An arginine on one helix of the target, the histone acetyltransferase HPA2 from Aliivibrio, lay where both ends of a 93-residue minibinder met its surface. The structures and binding effects described here may be plausible, but all were computed rather than measured.

Target sequence: MDKIIFQRVTDCEYPSLFSIYKKYLKPTIEEALGWDELYQQQRFNQSYQKEWFDWIMYNGERLGIICTKPDAIRSTIHIHLLIVFEKYQNKGVGTAVMKCYQKHYSDAVTKSCLSAFKVNKSVINFYLSLGYQIVREDEHFVEMERSLCFSGYMGES

Starting binder: GISPPEAQLRFFLASARHMLFRLEADLAERPPDATDRETRGIRRAIAAFRTILEKYADIGKTDIAEAIAELNFLGSPEYNEEVAEILDDFFSI

This is the structural model for those sequences.
């Protein structure tokens, strides 16, 4: 998995991303809150800019998508989506993606943040196993964070 | 289950509570006695989000289109550019 690369989603590919979002996120959203197709389509188009999406590539194949936004002012990278396609799940792809991803951003930001649905315990456990910590929660969500700049230090904070 | 209009409102209110959390977190990183224009605007937005979330607590009597329009306005640059920029960062799931 050390040959994973990120390939920016193109303008002509962006309109197809909602169908991927729906396939992988609708079960969780419907369980937690219910699902309105037209609202979710509108929210996706308003909330997720195409410049934040990369295909996860390995040996010429698309293994999934990642959607992230850096915030240089706060030295933070926000993970909005990480989707590993069903065919490639439970094969260590998510872990490999996150290792490559951390390497890409460790010079620019010091912290990685995300929100996860409380009902999606497998996703929460995945990020816990990567060293993320829950820093706040409300009725439907947990907020998780991880320091990015320390893994190479001798333990001096 | 849940009808599409109710699902829309439930998701929207959950997102609005998340937006409020993000504004509160941003405010907490500022000096507690700050009086600059941006900080005052964030305080006003926090109060406005709290008021609207209380107003729409009874889903059965809520005009969904009105609720969405009010919350979209509070998150818009037309209301406050600094608030909108903070909230654009946090439509994650």
């Amino acid at each position: 998995m050390d040959k994973i690369i990120f390939q920016r989603v193109t303008d002509c590919e962006y309109p197809s991303l909602f169908s991927i979002y729906k396939k992988y996120l609708k079960p969780t959203i419907e369980e937690a809150l219910g699902w309105d197709e037209l609202y979710q389509q509108q929210r996706f188009n308003q909330s997720y800019q195409k410049e934040w999406f990369d295909w996860i590539m390995y040996n010429g194949e698309r293994l999934g998508i990642i959607c992230t936004k850096p915030d240089a002012i706060r030295s933070t990278i926000h993970i909005h989506l990480l989707i590993v396609f069903e065919k490639y799940q439970n094969k260590g792809v998510g872990t490999a993606v996150m290792k490559c991803y951390q390497k890409h951003y460790s010079d620019a930001v010091t912290k990685s943040c995300l929100s996860a649905f409380k009902v999606n315990k497998s996703v929460i456990n995945f990020y816990l196993s990567l060293g993320y910590q829950i820093v706040r929660e409300d009725e439907h969500f947990v907020e998780m964070e991880r320091s990015l700049c320390f893994s190479g230090y001798m333990g001096e904070s | 289950g849940i009808s599409p209009p109710e699902a829309q409102l439930r998701f929207f209110l959950a997102s609005a509570r998340h937006m409020l959390f993000r504004l509160e977190a941003d405010l907490a990183e500022r000096p507690p006695d700050a009086t600059d224009r941006e900080t005052r605007g964030i305080r006003r937005a926090i109060a406005a989000f709290r008021t609207i979330l209380e107003k729409y607590a009874d889903i059965g009597k809520t005009d969904i289109a009105e609720a969405i329009a009010e919350l979209n306005f509070l998150g818009s640059p037309e209301y406050n550019e600094e608030v909108a920029e903070i909230l654009d960062d946090f439509f994650s799931i």

That arginine, Arg43, joined target Ile29, Leu33, Tyr39 and Gln40 around binder Phe11. The binder's first helix continued across the target strands bearing Ser115, Arg136, Phe141 and Glu143, while its fourth helix and tail reached target Lys69, His78 and Phe117. This design was the first running best.

R22T, in the first helix, scored level with the start and was not kept. Binder Arg22 had only grazed target His78, and threonine made no lasting contact. Two packing contacts lapsed elsewhere, at target Glu143 and Lys69, without evident cost.

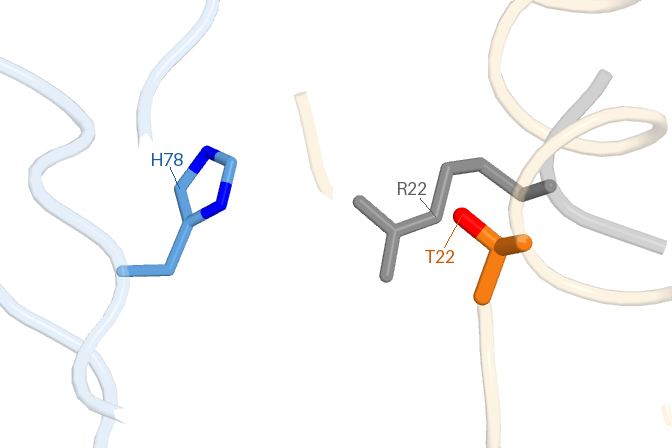
R22T beside target His78, with the old side chain in gray, the new one in orange and target residues in blue. Throughout, dashed lines are the polar contacts of just the one model drawn; some don't hold up in repeat predictions, and the text doesn't count them.

F12M, F90Y and F91R together scored far above the start and became the running best. In the first helix, Met12 lay against target Tyr39 as phenylalanine had. At the end of the fourth, Tyr90 gave up packing on target His78 and only brushed Arg74. In the tail, Arg91 stayed against target Ser47 but lost the backbone hydrogen bond to Arg43. These contacts did not explain so large a gain, and no single mutation could be credited.

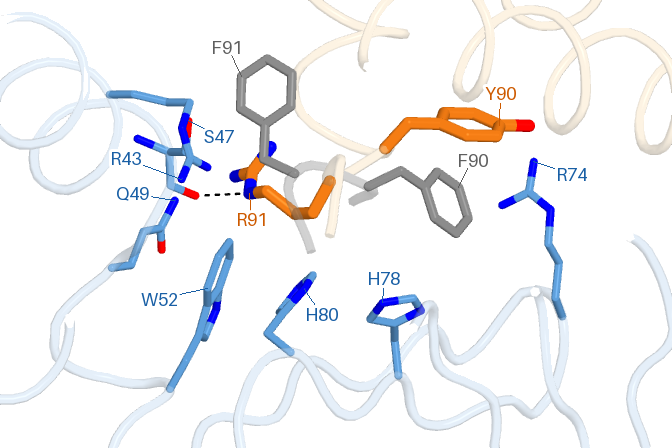
F91R and F90Y with nearby target residues, including Arg43, Ser47, Arg74 and His78.

With R10I, R22Y and E38L, predicted affinity fell sharply. Ile10 still touched target Leu33 but lacked arginine's hydrogen bond to its backbone. Tyr22 found no steady partner, and Leu38, in the second helix, lost the salt bridge to target Arg74. The missing polar contacts may have contributed, though the three effects were not separated. The variant was dropped.

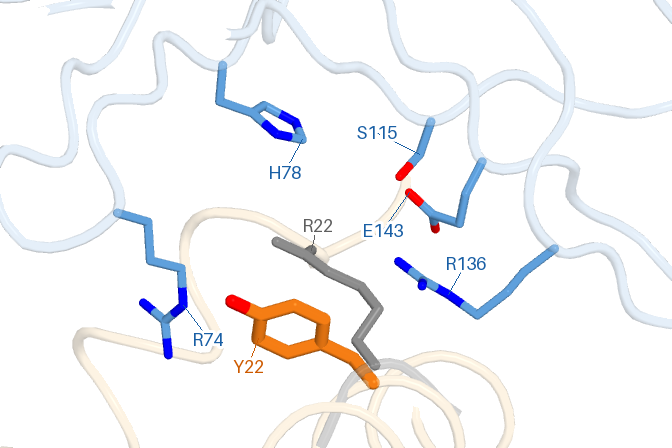
R22Y among target Arg74, His78, Ser115, Arg136 and Glu143.

H18Y left predicted binding about the same. Midway along the first helix, binder His18 had hydrogen-bonded to target Ser115, Asp138 and Glu143. Tyrosine kept only the bond to Ser115 but packed against that serine as well as Phe141 and Glu143, perhaps offsetting the loss. Histidine stayed.

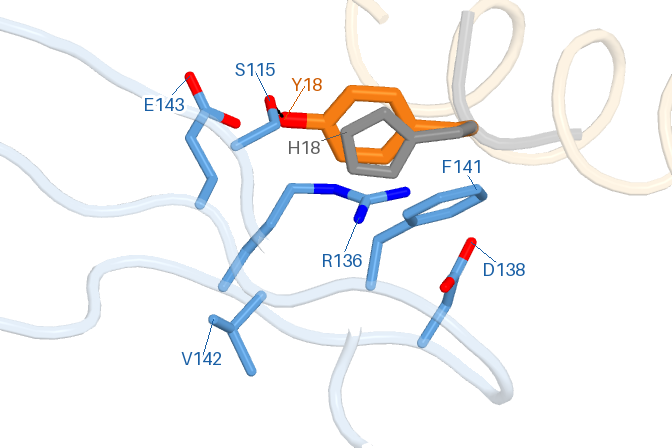
H18Y facing target Ser115, Asp138, Phe141 and Glu143.

Q8F underperformed the running best in silico by a wide margin and was discarded. Binder Gln8, early in the first helix, had rested against target Asp36 and Tyr39. With phenylalanine there, the binder could not be placed reliably, so no new contacts were available to explain the drop.

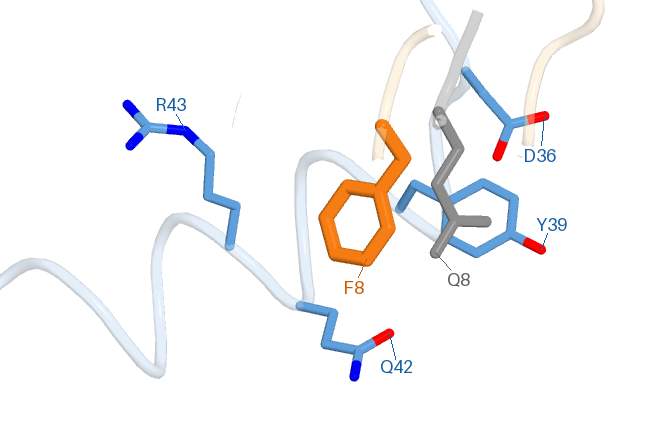
Q8F near target Asp36, Tyr39, Gln42 and Arg43.

The combination of F11Y, T62S and I93F was predicted to be harmless but no help, and was not carried forward. Tyr11 kept all of phenylalanine's packing partners and added a hydrogen bond to target Arg43. Binder loop position 62 had no stable target contact in either form, while the terminal residue shifted from target Phe141 to Ser115.

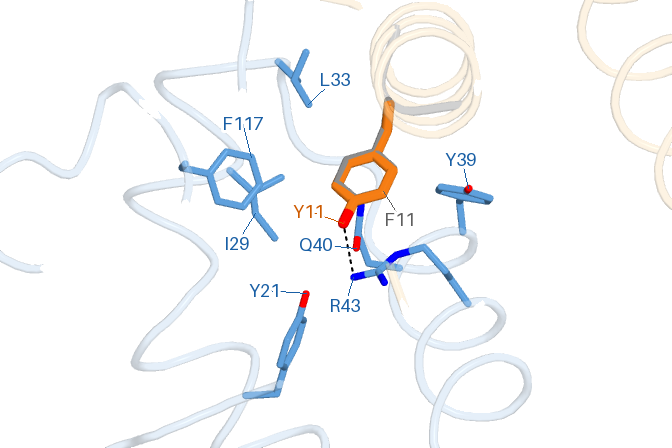
F11Y among target Ile29, Leu33, Tyr39, Gln40 and Arg43.

I93M scored alongside the running best and did not replace it. Methionine at the binder's C-terminus reached target Ser115 and Phe117 in addition to Phe141, which isoleucine already touched. The wider contact brought no predicted advantage.

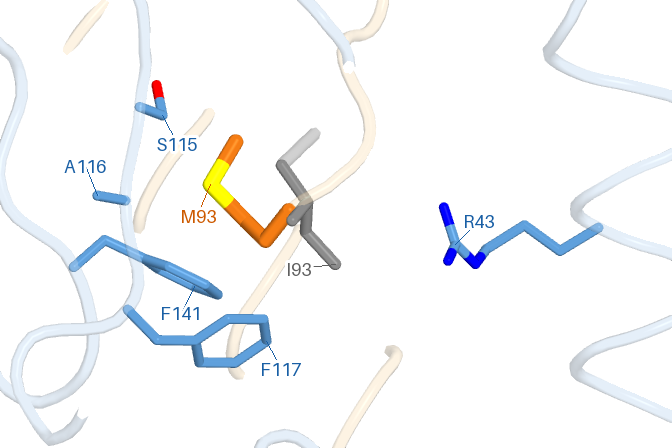
I93M with target Ser115, Phe117 and Phe141.

Predicted affinity held steady with Q8K, and glutamine was retained. Lysine lay against the same target residues, Asp36 and Tyr39, without forming a salt bridge to the aspartate. Set beside Q8F, this suggested that a long, flexible side chain with a polar tip suited the position better than a rigid ring.

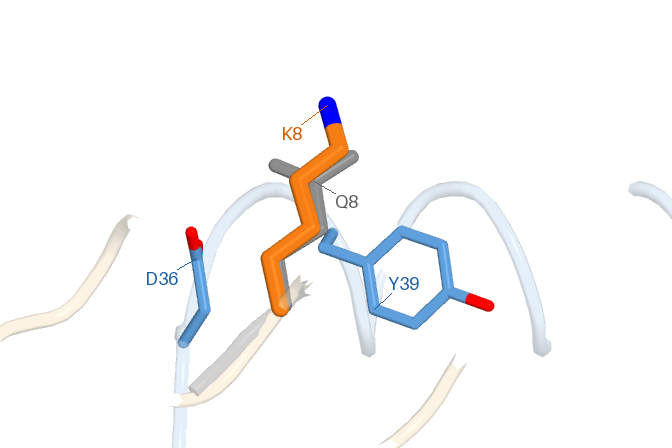
Q8K next to target Asp36 and Tyr39.

For A7Y, F11S and R91S together, predicted binding was far weaker, and none was kept. Binder Ala7 had sat against target Gly34 and Trp35, Phe11 in the pocket between target Leu33 and Arg43, and Arg91 against target Ser47. The variant gave no trustworthy model of the complex. Serine may have left the pocket empty, or tyrosine may have crowded the target loop, but the blame could not be assigned.

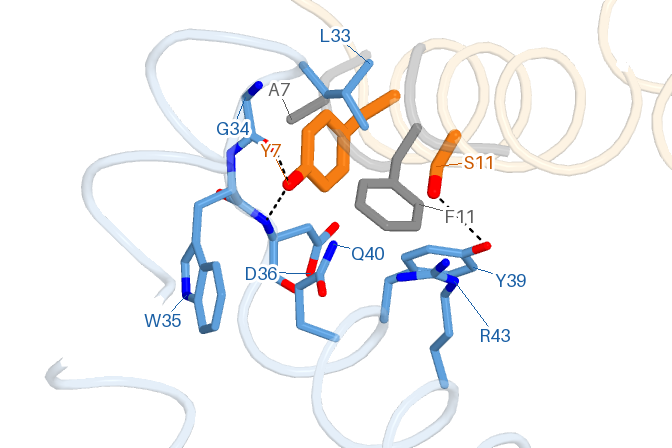
F11S and A7Y with target Leu33, Gly34, Trp35, Tyr39 and Arg43.

D89P, in the fourth helix, made no appreciable difference in silico and was set aside. Proline lost the backbone hydrogen bond between binder Asp89 and target Lys69, leaving a glancing contact. A new backbone bond between binder Ile93 and target Tyr48 may have compensated.

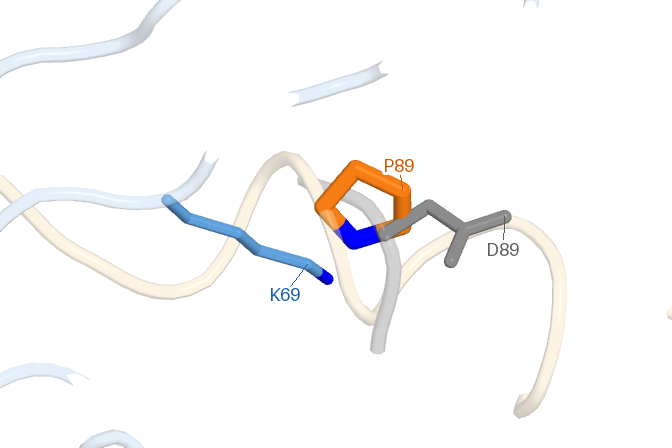
D89P beside target Lys69.

E38N scored about even with the running best, which stood. The neutral, shorter asparagine lost the salt bridge to target Arg74 and found nothing in its place. That bridge therefore seemed dispensable, and its loss alone was unlikely to explain the fall with R10I, R22Y and E38L.

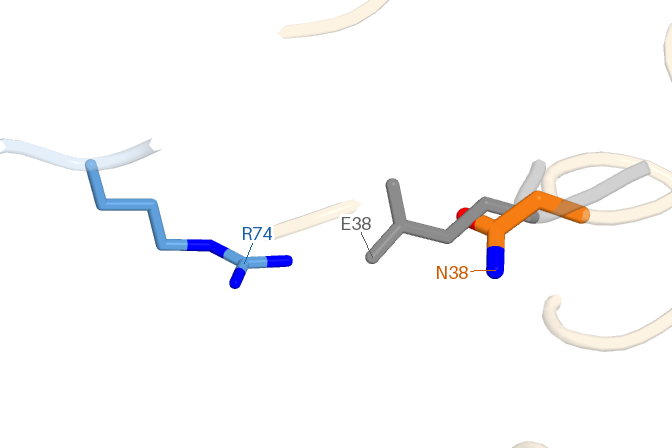
E38N and target Arg74.

F11Y on its own left predicted affinity essentially unchanged. The ring again filled the pocket formed by target Ile29, Leu33, Tyr39, Gln40 and Arg43, and again added a hydrogen bond to the arginine. The aromatic packing shared by both side chains appeared to matter more than that bond. Phenylalanine remained.

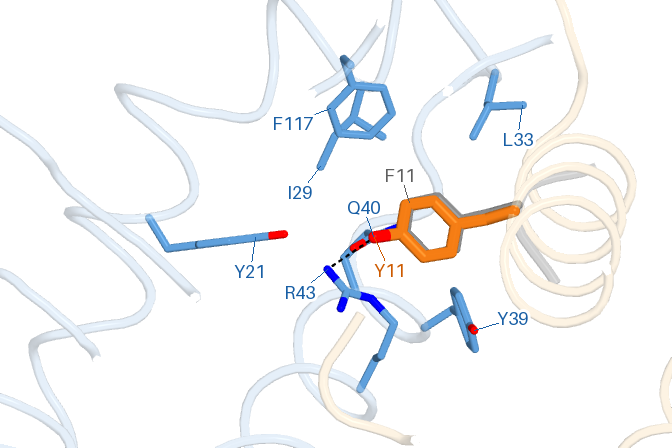
F11Y with target Tyr21, Ile29, Leu33, Tyr39, Gln40, Arg43 and Phe117.

F21M outperformed the running best in silico and took its place. Binder Phe21, in the first helix, had touched target Asp138, whereas methionine lay along Arg136, Glu137 and Asp138. A flexible chain probably followed the carbon portions of these charged residues better than a flat ring. Target Ser115 also gained packing from binder His18 and a hydrogen bond from binder Ser92.

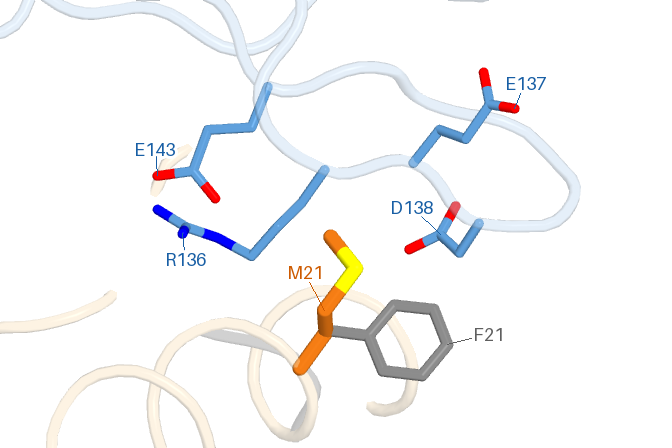
F21M alongside target Arg136, Glu137, Asp138 and Glu143.

A14M was predicted to be harmful and was rejected. Methionine kept alanine's contacts with target Leu33 and His140 and added Phe141, but both of the newly gained contacts with target Ser115 disappeared. Extra bulk on this face of the first helix may have nudged the neighbouring interface out of position.

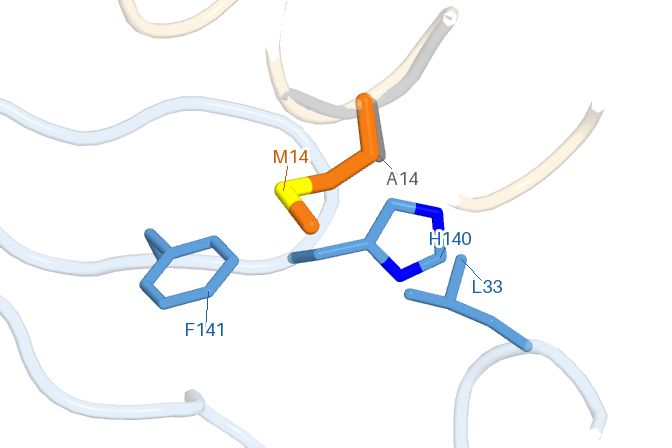
A14M among target Leu33, His140 and Phe141.

Predicted affinity rose with S15E, which became the running best. Binder Ser15, one helical turn from Phe11, had made no consistent contact. Glutamate reached target Arg43 and formed a salt bridge, a likely source of the gain. Elsewhere, binder Asp89 paired with target Arg74 while coming near the like-charged Asp71, and binder Ser92 gained a backbone hydrogen bond with target His78.

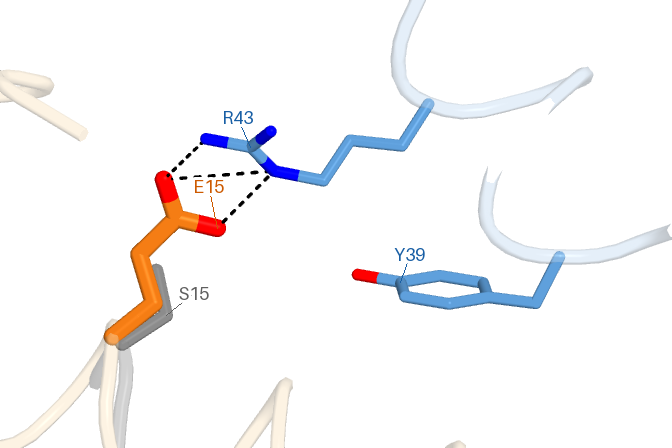
S15E near target Tyr39 and Arg43.

A variant carrying Q8S, E15V and D89E scored below the new running best and was dropped. Ser8 kept its packing and added a hydrogen bond to target Asp36. Val15 could not form the salt bridge to target Arg43, and Glu89, despite keeping its charge, lost those to target Lys69 and Arg74. The pairing of binder Arg22 with target Glu143 also lapsed. Lost charge pairs were a plausible cause, although no mutation was isolated.

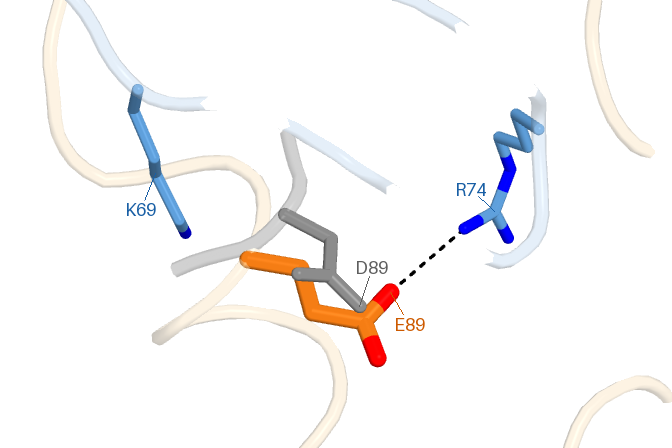
D89E with target Lys69 and Arg74.

A25G was predicted to be neutral, and alanine stayed. Removing the methyl group late in the first helix reduced packing against target Arg136 to a faint touch, so that contact seemed to contribute little.

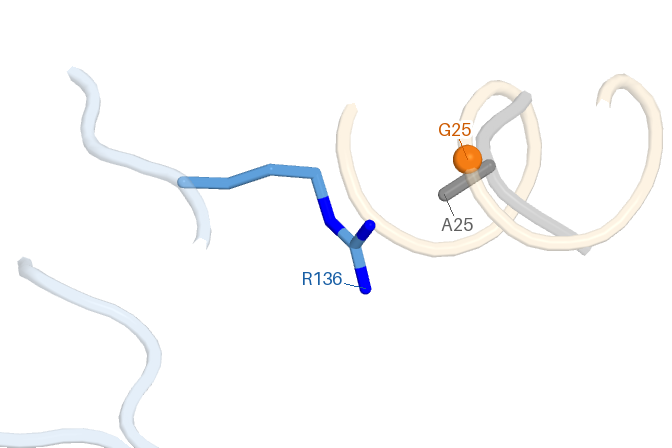
A25G beside target Arg136.

Predicted binding was weaker with H18R, which was not adopted. Arginine packed against target Ser115, Phe141 and Glu143, but lost histidine's hydrogen bonds to Ser115 and Asp138 and put a positive charge near target Arg43. Binder Asp89 also lost its salt bridge to target Lys69. Since tyrosine had earlier been tolerated without bonding to Asp138, charge repulsion or the missing bond to Ser115 seemed the likelier explanation.

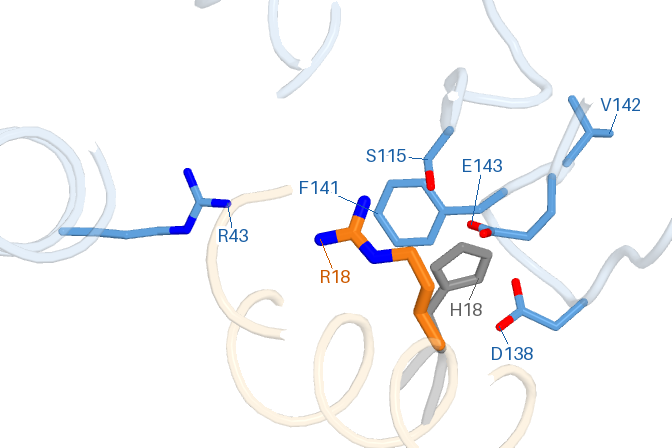
H18R among target Arg43, Ser115, Asp138, Phe141 and Glu143.

The best design overall carried F12M, S15E, F21M, F90Y and F91R. It scored far above the start, and its interface was modelled with confidence.

Final binder: GISPPEAQLRFMLAEARHMLMRLEADLAERPPDATDRETRGIRRAIAAFRTILEKYADIGKTDIAEAIAELNFLGSPEYNEEVAEILDDYRSI

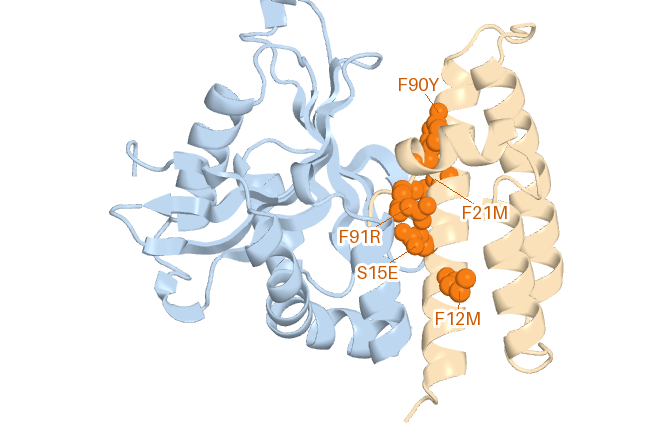
The whole final complex, with the target in pale blue, the binder in pale orange and side chains that differ from the start as orange spheres.

Taken together, the predictions favored a binder whose first helix carried most of the interface. They favored an aromatic ring, phenylalanine or tyrosine, at position 11 in the pocket beside target Arg43, and a glutamate at 15 to pair with that arginine. Position 14 did best small, 18 as histidine or tyrosine hydrogen-bonded to target Ser115, and 21 as a flexible methionine along target Arg136 and Glu137. Position 8 accepted glutamine or lysine. Binder Met12, Tyr90 and Arg91 were favored as a set, while positions 22, 25, 38, 89 and 93 each tolerated the single mutation tried there.

The predictions disfavored phenylalanine at binder position 8, added bulk at 14 and arginine at 18. Less certainly, because the mutations came in groups, they disfavored combinations that removed the ring at 11, the arginine at 10 or the acid at 15. An added contact was not enough by itself to raise predicted affinity, and the size and charge of each side chain appeared to need to suit its neighbours on the target.